# Designing a minibinder against a bacterial SAM-dependent methyltransferase

The target is a bacterial SAM-dependent methyltransferase, possibly a single domain of it.

Target sequence: MMATQFSLGGLLRRAGLSSEPEGSRHAPADARIARALAEFRNHGHRAVRMLDLDCADGSRLLGAAETARALGFVAIEGRGVSLWTAGIRHARRQAEIDAHPSTSLAFEIAEPIAALASEHDGAADLIFLSEPMPYPCSPLGAALARLGGRVLANG

Starting binder: MKAEEIKEKLMEKKDLMSEEYVKELEEIFEKVEKKGFGSLDTNEYRFLIRAVDRYLKDPELKNKIIDEIIKQKKENA

Predicted complex (target, then binder):
């Protein structure tokens, strides 16, 4: 299964992401994030803001930023929140090690709803969840609907 | 292109922005006018680039402005 070097599949392989395996029960989160970022690039966007509502040790958001850089974004913002203090400390260290002029990542100890409530103007383009999409009437669902970003939910 | 020209183009779109968004852009351009693009911290710089990317619809103008901000940030950093 070879795509031309101008295809989305080719772009994902250039960004260092594997193709989804035939037998996978779930698409890897990195592949879905890369597809979303590539779609933004295909629509002419060169800047992106990402919000990770359960960032743990930061690996997902850090990887997403690396993918965005590989896809040609020139201004990359990210905010990761978690209640896991050791994870946040690790994420902050990794962000300093991986420092890049195009990229601004912040990692905070916070609950998801508090993080969403404190999002200022310029609501995130991509919002990552480690859980299924919440009901729209739930507190989390309502907070997400207010911001209007593209939500990548997982089970 | 000069910072004032960039500000004028972006502020033509202020009807699509909240008052708080406009005020933050004004503060950023105030800093740029006094100290150059290199004076912007990471959050201010990314905010400005994303504002241009989001609100300017003409691809040629948008990319010219983004490229100019990046160039001046590097030269003045």

All structures and effects described here are computed predictions, and none has been confirmed by experiment.

## 1. T42A

Introducing T42A gives no appreciable shift in predicted binding. Thr42, in the binder's third helix, has no persistent target contact, and alanine only grazes the target's Pro101. Binder Asn43 loses its hydrogen bond to target Ser104 at little apparent cost. The starting design remains the current lead.

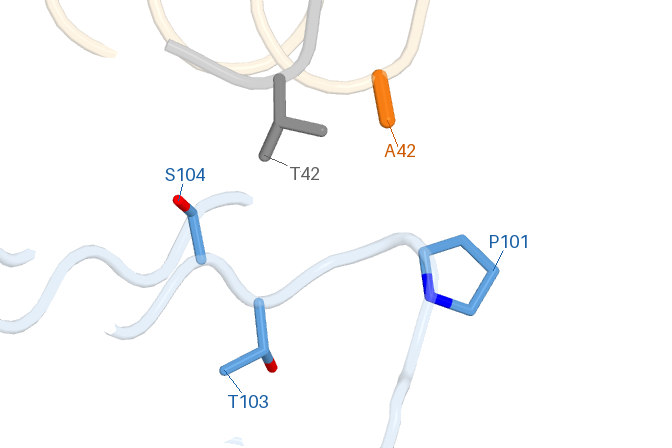
T42A near target Pro101, Thr103 and Ser104, with the old side chain gray, the new one orange and target residues blue. These views use one predicted model apiece and draw its polar contacts as dashes; only those that persist from model to model count as bonds in the text.

## 2. S18E, R46E, I66V and D67A

Together, S18E, R46E, I66V and D67A are a large predicted loss for binding, and no reliable complex emerges. In the current lead, binder Arg46 in helix 3 lies against target Ala75 and Ser102 to Ser104, hydrogen-bonding to the backbone of Pro101 and Ser102. The target has its own Arg46, which meets binder Ile66 and forms a salt bridge with binder Asp67, both in helix 4. Binder Ser18, in a loop, skims target Asp121.

The variant removes that salt bridge and places an acid near Asp121. Either could be costly, but the mutations cannot be judged separately.

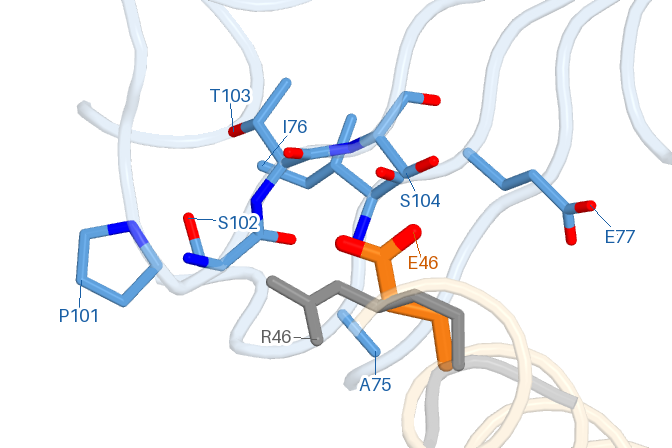
R46E with target Ala75 to Glu77 and Pro101 to Ser104.

## 3. R46I, I49M, R54E and D67F

The predicted effect of R46I, I49M, R54E and D67F is strongly unfavorable, again without a dependable pose. Binder Ile49 originally rests on target Ala75, and binder Arg54 brushes target Gly122 and Ala123. Isoleucine cannot make the side-chain hydrogen bonds of binder Arg46, and phenylalanine cannot replace the charge of Asp67, but no single cause is isolated.

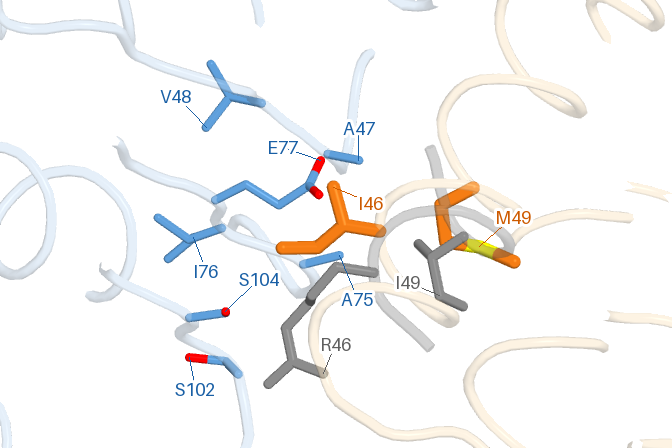
R46I and I49M laid onto the earlier design's pose, with target Ala47, Val48, Ala75 to Glu77, Ser102 and Ser104.

## 4. E20H, T42A, Y45F and I49L

For E20H, T42A, Y45F and I49L, the computed change in binding is an increase. Glu20, in binder helix 2, has no lasting contact, whereas histidine packs against target His120 and hydrogen-bonds to it. Binder Leu49 keeps the contact with target Ala75, Ala42 lightly touches target Ser104, and position 45 stays clear of the target. Binder Arg46 also gains a hydrogen bond to Ser104.

The histidine pairing is a plausible contributor, although this comparison cannot apportion credit. The variant becomes the current lead, carrying all four mutations.

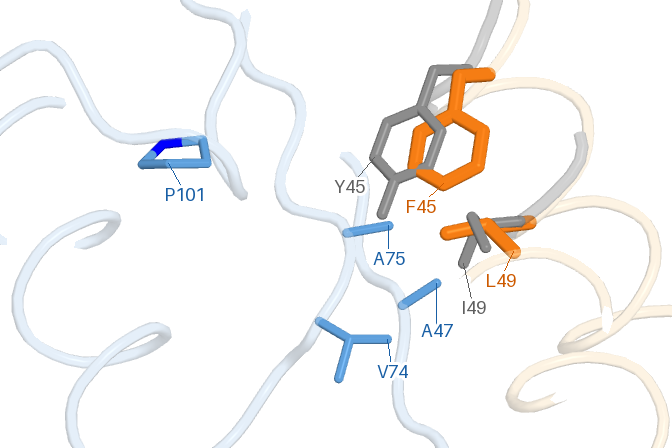
I49L and Y45F with target Ala47, Val74, Ala75 and Pro101.

## 5. R50G

Introducing R50G into the binder sharply lowers its predicted affinity. Binder Arg50, in helix 3, lies across the target strand at Ala47 and Arg49, hydrogen-bonds to the Gly122 backbone and forms a salt bridge with Asp125. Glycine retains only glancing contact with target Ala47 and Ala75. Binder Arg54 also lets go of Gly122, and binder Arg46 loses its bond to Ser104. The lost packing and charge pairing probably account for the decline, and glycine may also destabilize the helix.

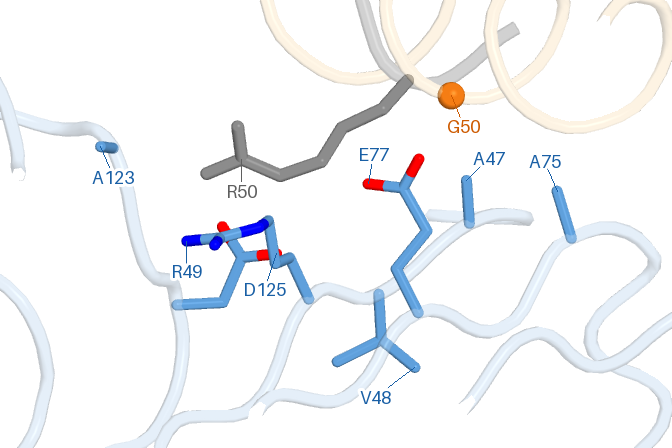
R50G with target Ala47 to Arg49, Ala75, Glu77, Ala123 and Asp125.

## 6. R50H

With R50H, predicted binding deteriorates greatly relative to the current lead, and the binder cannot be placed with confidence. Histidine is shorter than arginine and mostly uncharged, so it presumably cannot both cover the target strand and pair with Asp125.

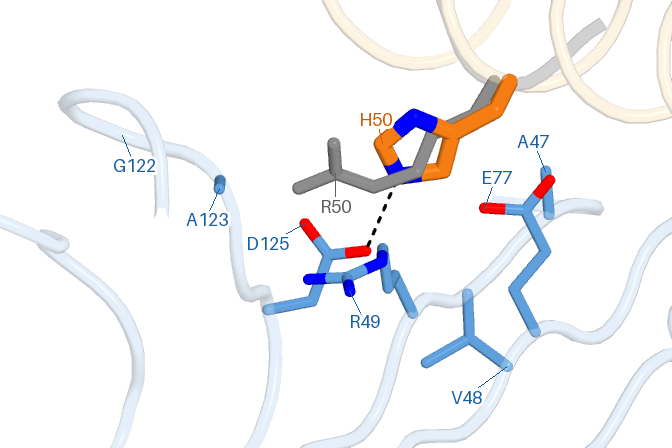
R50H with target Ala47 to Arg49, Glu77, Gly122, Ala123 and Asp125.

## 7. H20E

Introducing the reversion H20E brings a steep decline in predicted binding. Glutamate still hydrogen-bonds to target His120 but no longer packs against it, and binder Arg46 loses its bond to the target's Ser102 backbone. This supports a role for binder His20 in variant 4. The ring may matter more than the hydrogen bond, or an acid may be unwelcome near target Asp121.

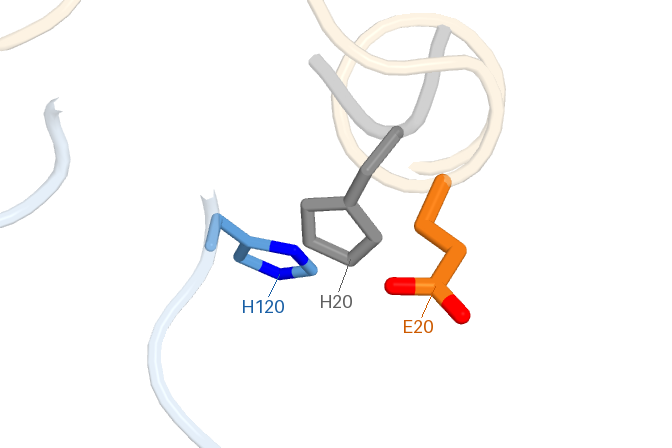
H20E beside target His120.

## 8. R50I

R50I amounts to a heavy loss for predicted binding. Isoleucine packs against target Ala47 and Glu77 but gives up arginine's links to Arg49, Gly122 and Asp125. The binder's Arg46 bond to the Ser102 backbone and its Arg54 packing on Gly122 also disappear. Hydrophobic contact alone seems insufficient at a site flanked by acidic residues.

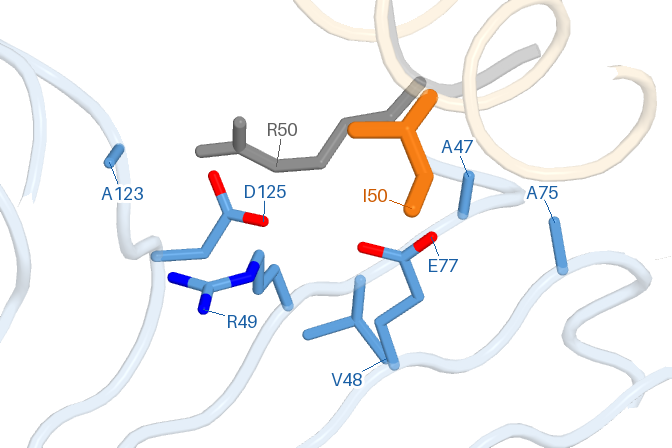
R50I with target Ala47 to Arg49, Ala75, Glu77, Ala123 and Asp125.

## 9. H20L, R46H, R50K and R54Y

The modelled effect of H20L, R46H, R50K and R54Y is highly unfavorable for binding, leaving no credible complex. The variant disturbs the binder's contacts with target His120, the Pro101 to Ser104 segment, Asp125 and Gly122 all at once. Lysine preserves the charge at binder position 50, but its adequacy cannot be judged amid the other mutations.

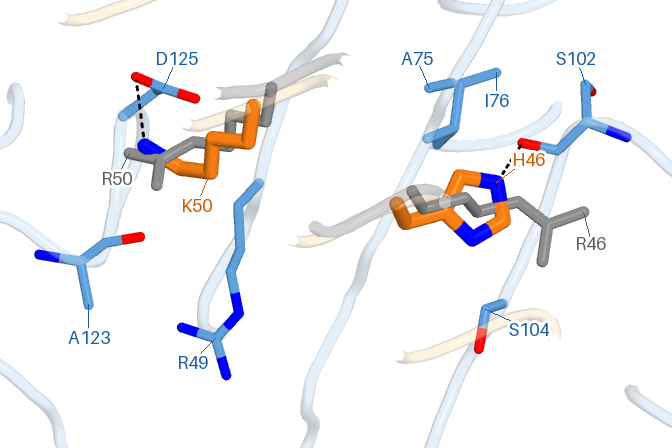
R46H and R50K with target Arg49, Ala75, Ile76, Ser102, Ser104, Ala123 and Asp125.

## 10. D67V

For D67V, the computed change in binding is a large decrease, with no well-defined pose. Valine removes the carboxylate that pairs with target Arg46. This salt bridge therefore appears to be an important anchor for helix 4, and its removal may have contributed to the outcomes of variants 2 and 3.

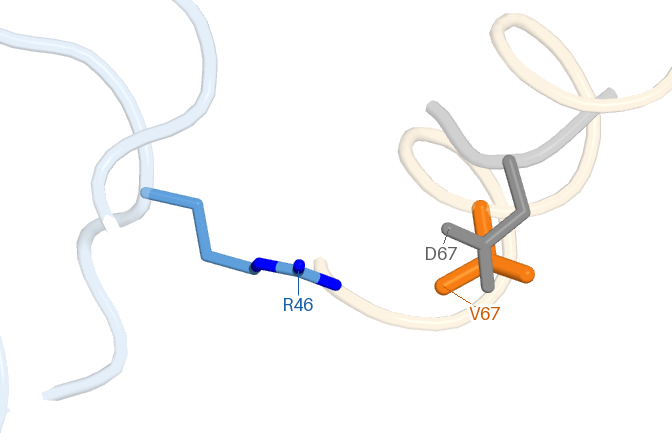
D67V beside target Arg46.

## 11. R50Q

Introducing R50Q greatly lowers predicted affinity, and the binder's placement becomes uncertain. Glutamine can donate hydrogen bonds but cannot form a salt bridge with target Asp125. Together with the glycine, histidine and isoleucine variants, this suggests that binder position 50 needs reach and positive charge.

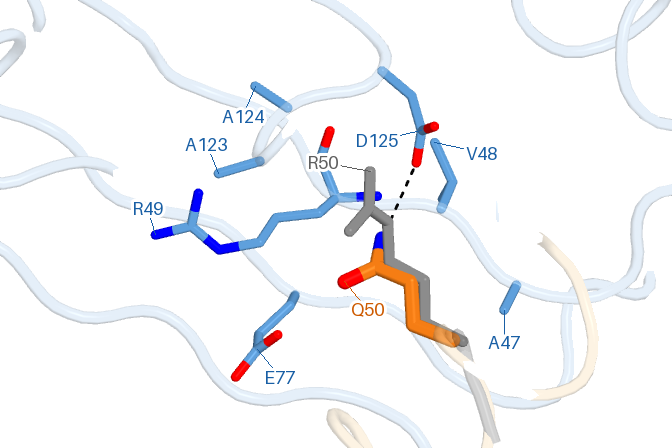
R50Q with target Ala47 to Arg49, Glu77 and Ala123 to Asp125.

## 12. F45Y

With the reversion F45Y, predicted binding improves on the current lead. Neither ring at binder position 45 makes sustained contact with the target. Binder Arg46 even loses its bond to Ser104, and Arg54 its contacts with Gly122, so the contacts do not explain the gain. The variant becomes the current lead, retaining E20H, T42A and I49L.

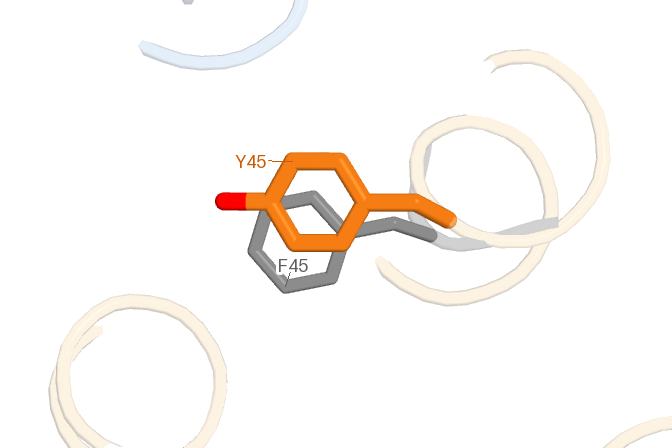
F45Y, with no target residue close enough to be drawn.

## 13. R46V, K62E, D67K and I70L

Introducing R46V, K62E, D67K and I70L produces a pronounced fall in predicted binding. Binder Val46 touches target Ala75 and Glu77 in place of arginine's contacts along Pro101 to Ser104. In helix 4, Lys67 abandons the salt bridge with target Arg46, and Leu70 loses the packing on target Val74. Binder Glu62 trades lysine's hydrogen bond to the target's Gly44 backbone for its own salt bridge with target Arg46.

Binder Tyr45 and Ile66 now engage Val74, while Arg54 loses a salt bridge with target Asp125. Given variant 10, the charge reversal at position 67 is a reasonable suspect, though it is not isolated.

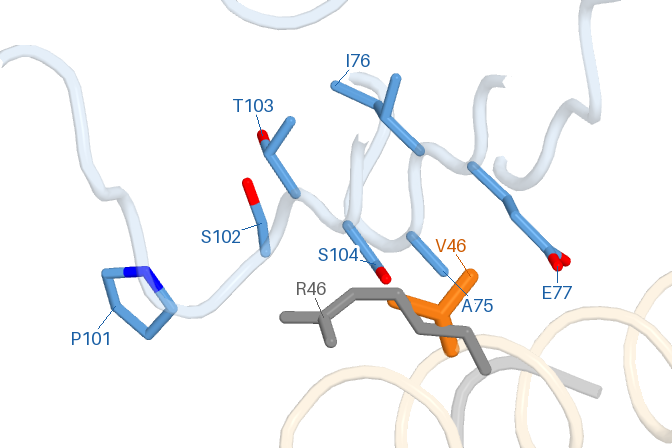
R46V with target Ala75 to Glu77 and Pro101 to Ser104.

## 14. R46V

R46V on its own is a predicted gain for binding. Valine gives up arginine's backbone hydrogen bonds but fits against both target Ala75 to Glu77 and Ser102 to Ser104, newly packing on Ala75 and Ile76. Binder Arg50 gains a salt bridge with target Glu77, Leu49 reaches Val74, and Ser18 hydrogen-bonds to Asp121. The hydrogen bond from binder His20 to His120 and the salt bridge from Arg54 to Asp125 are lost.

A compact nonpolar side chain may let helix 3 sit more snugly on these strands. The result also points to the helix 4 mutations as the source of the loss in variant 13. This variant becomes the current lead.

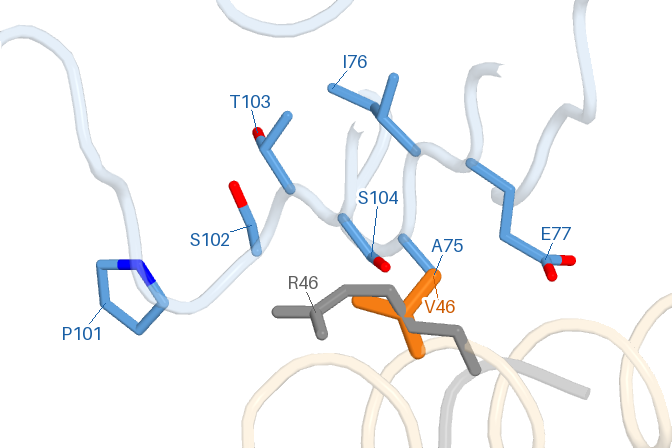
R46V with target Ala75 to Glu77 and Pro101 to Ser104.

## 15. F47M

The predicted effect of F47M is essentially neutral. Phenylalanine and methionine both merely graze target Glu77, which suggests that binder position 47 is peripheral. Binder Ser18 loses its bond to Asp121, and Val46 its packing on Ile76 and Thr103, without evident penalty. The current lead is unchanged.

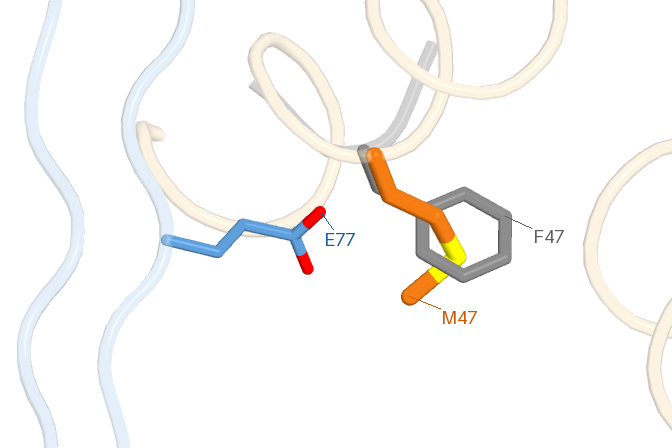
F47M beside target Glu77.

## 16. Y45A

For Y45A, the computed change in binding is negligible. Binder Tyr45 only skims target Pro101, and alanine has no regular contact. The Ser18 hydrogen bond lapses, as does the binder's packing of Val46 on Thr103 and Leu49 on Val74. The ring appears dispensable here, which leaves the earlier advantage of tyrosine over phenylalanine unexplained. The current lead keeps Tyr45.

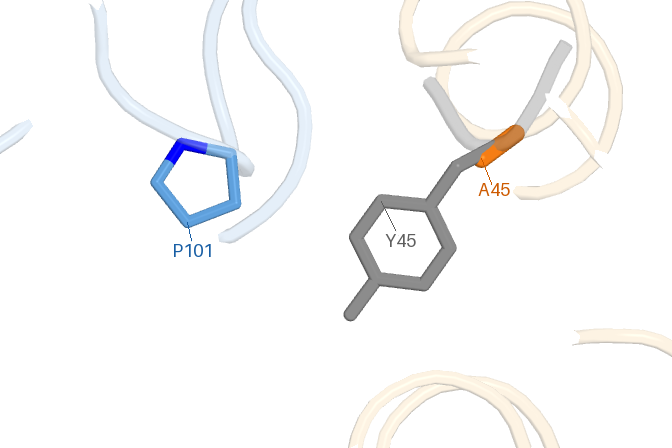
Y45A near target Pro101.

## 17. A42N

Introducing A42N into the binder drastically lowers its predicted affinity, and no trustworthy pose remains. Binder Ala42 sits just within reach of target Pro101, Thr103 and Ser104. Asparagine may crowd this segment or bury an unpaired amide, although threonine was about as good as alanine in the starting design.

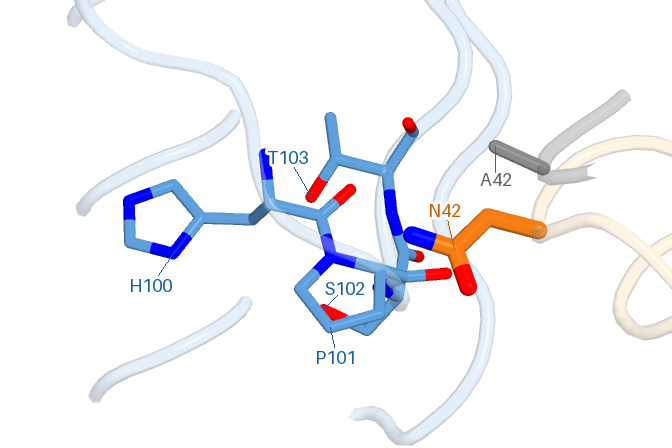
A42N laid onto the earlier design's pose, with target His100 to Thr103.

## The final design and the target's preferences

The best design overall is variant 14, which carries E20H, T42A, R46V and I49L. It has a confidently modelled interface and is predicted to bind far better than the starting design.

Final binder: MKAEEIKEKLMEKKDLMSEHYVKELEEIFEKVEKKGFGSLDANEYVFLLRAVDRYLKDPELKNKIIDEIIKQKKENA

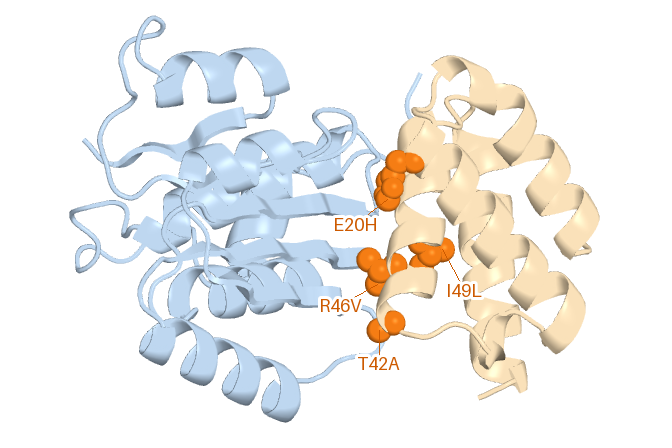
The final complex, with the target pale blue, the binder pale orange and side chains that differ from the start as orange spheres.

The predictions favor a binder with charged anchors around a compact nonpolar contact. Binder position 50 calls for arginine, which covers the target's Ala47 to Arg49 strand and pairs with Glu77 and Asp125. Position 67 favors an acid facing target Arg46. Valine is preferred to arginine at binder position 46, against the Ala75 and Ser104 strands, and histidine to glutamate at position 20, against target His120.

Binder Leu49 and Ile70 supply aliphatic packing at target Val74, though neither was tested alone. Binder Asp53, Lys62, Asn63 and Ile66 hold the target's Gly44 to Arg46 loop in the model, but their individual contributions are likewise unknown. Binder positions 45 and 47 tolerate some change. The predictions argue against short or uncharged residues at binder position 50, loss of the acid at 67, glutamate at 20 and asparagine at 42.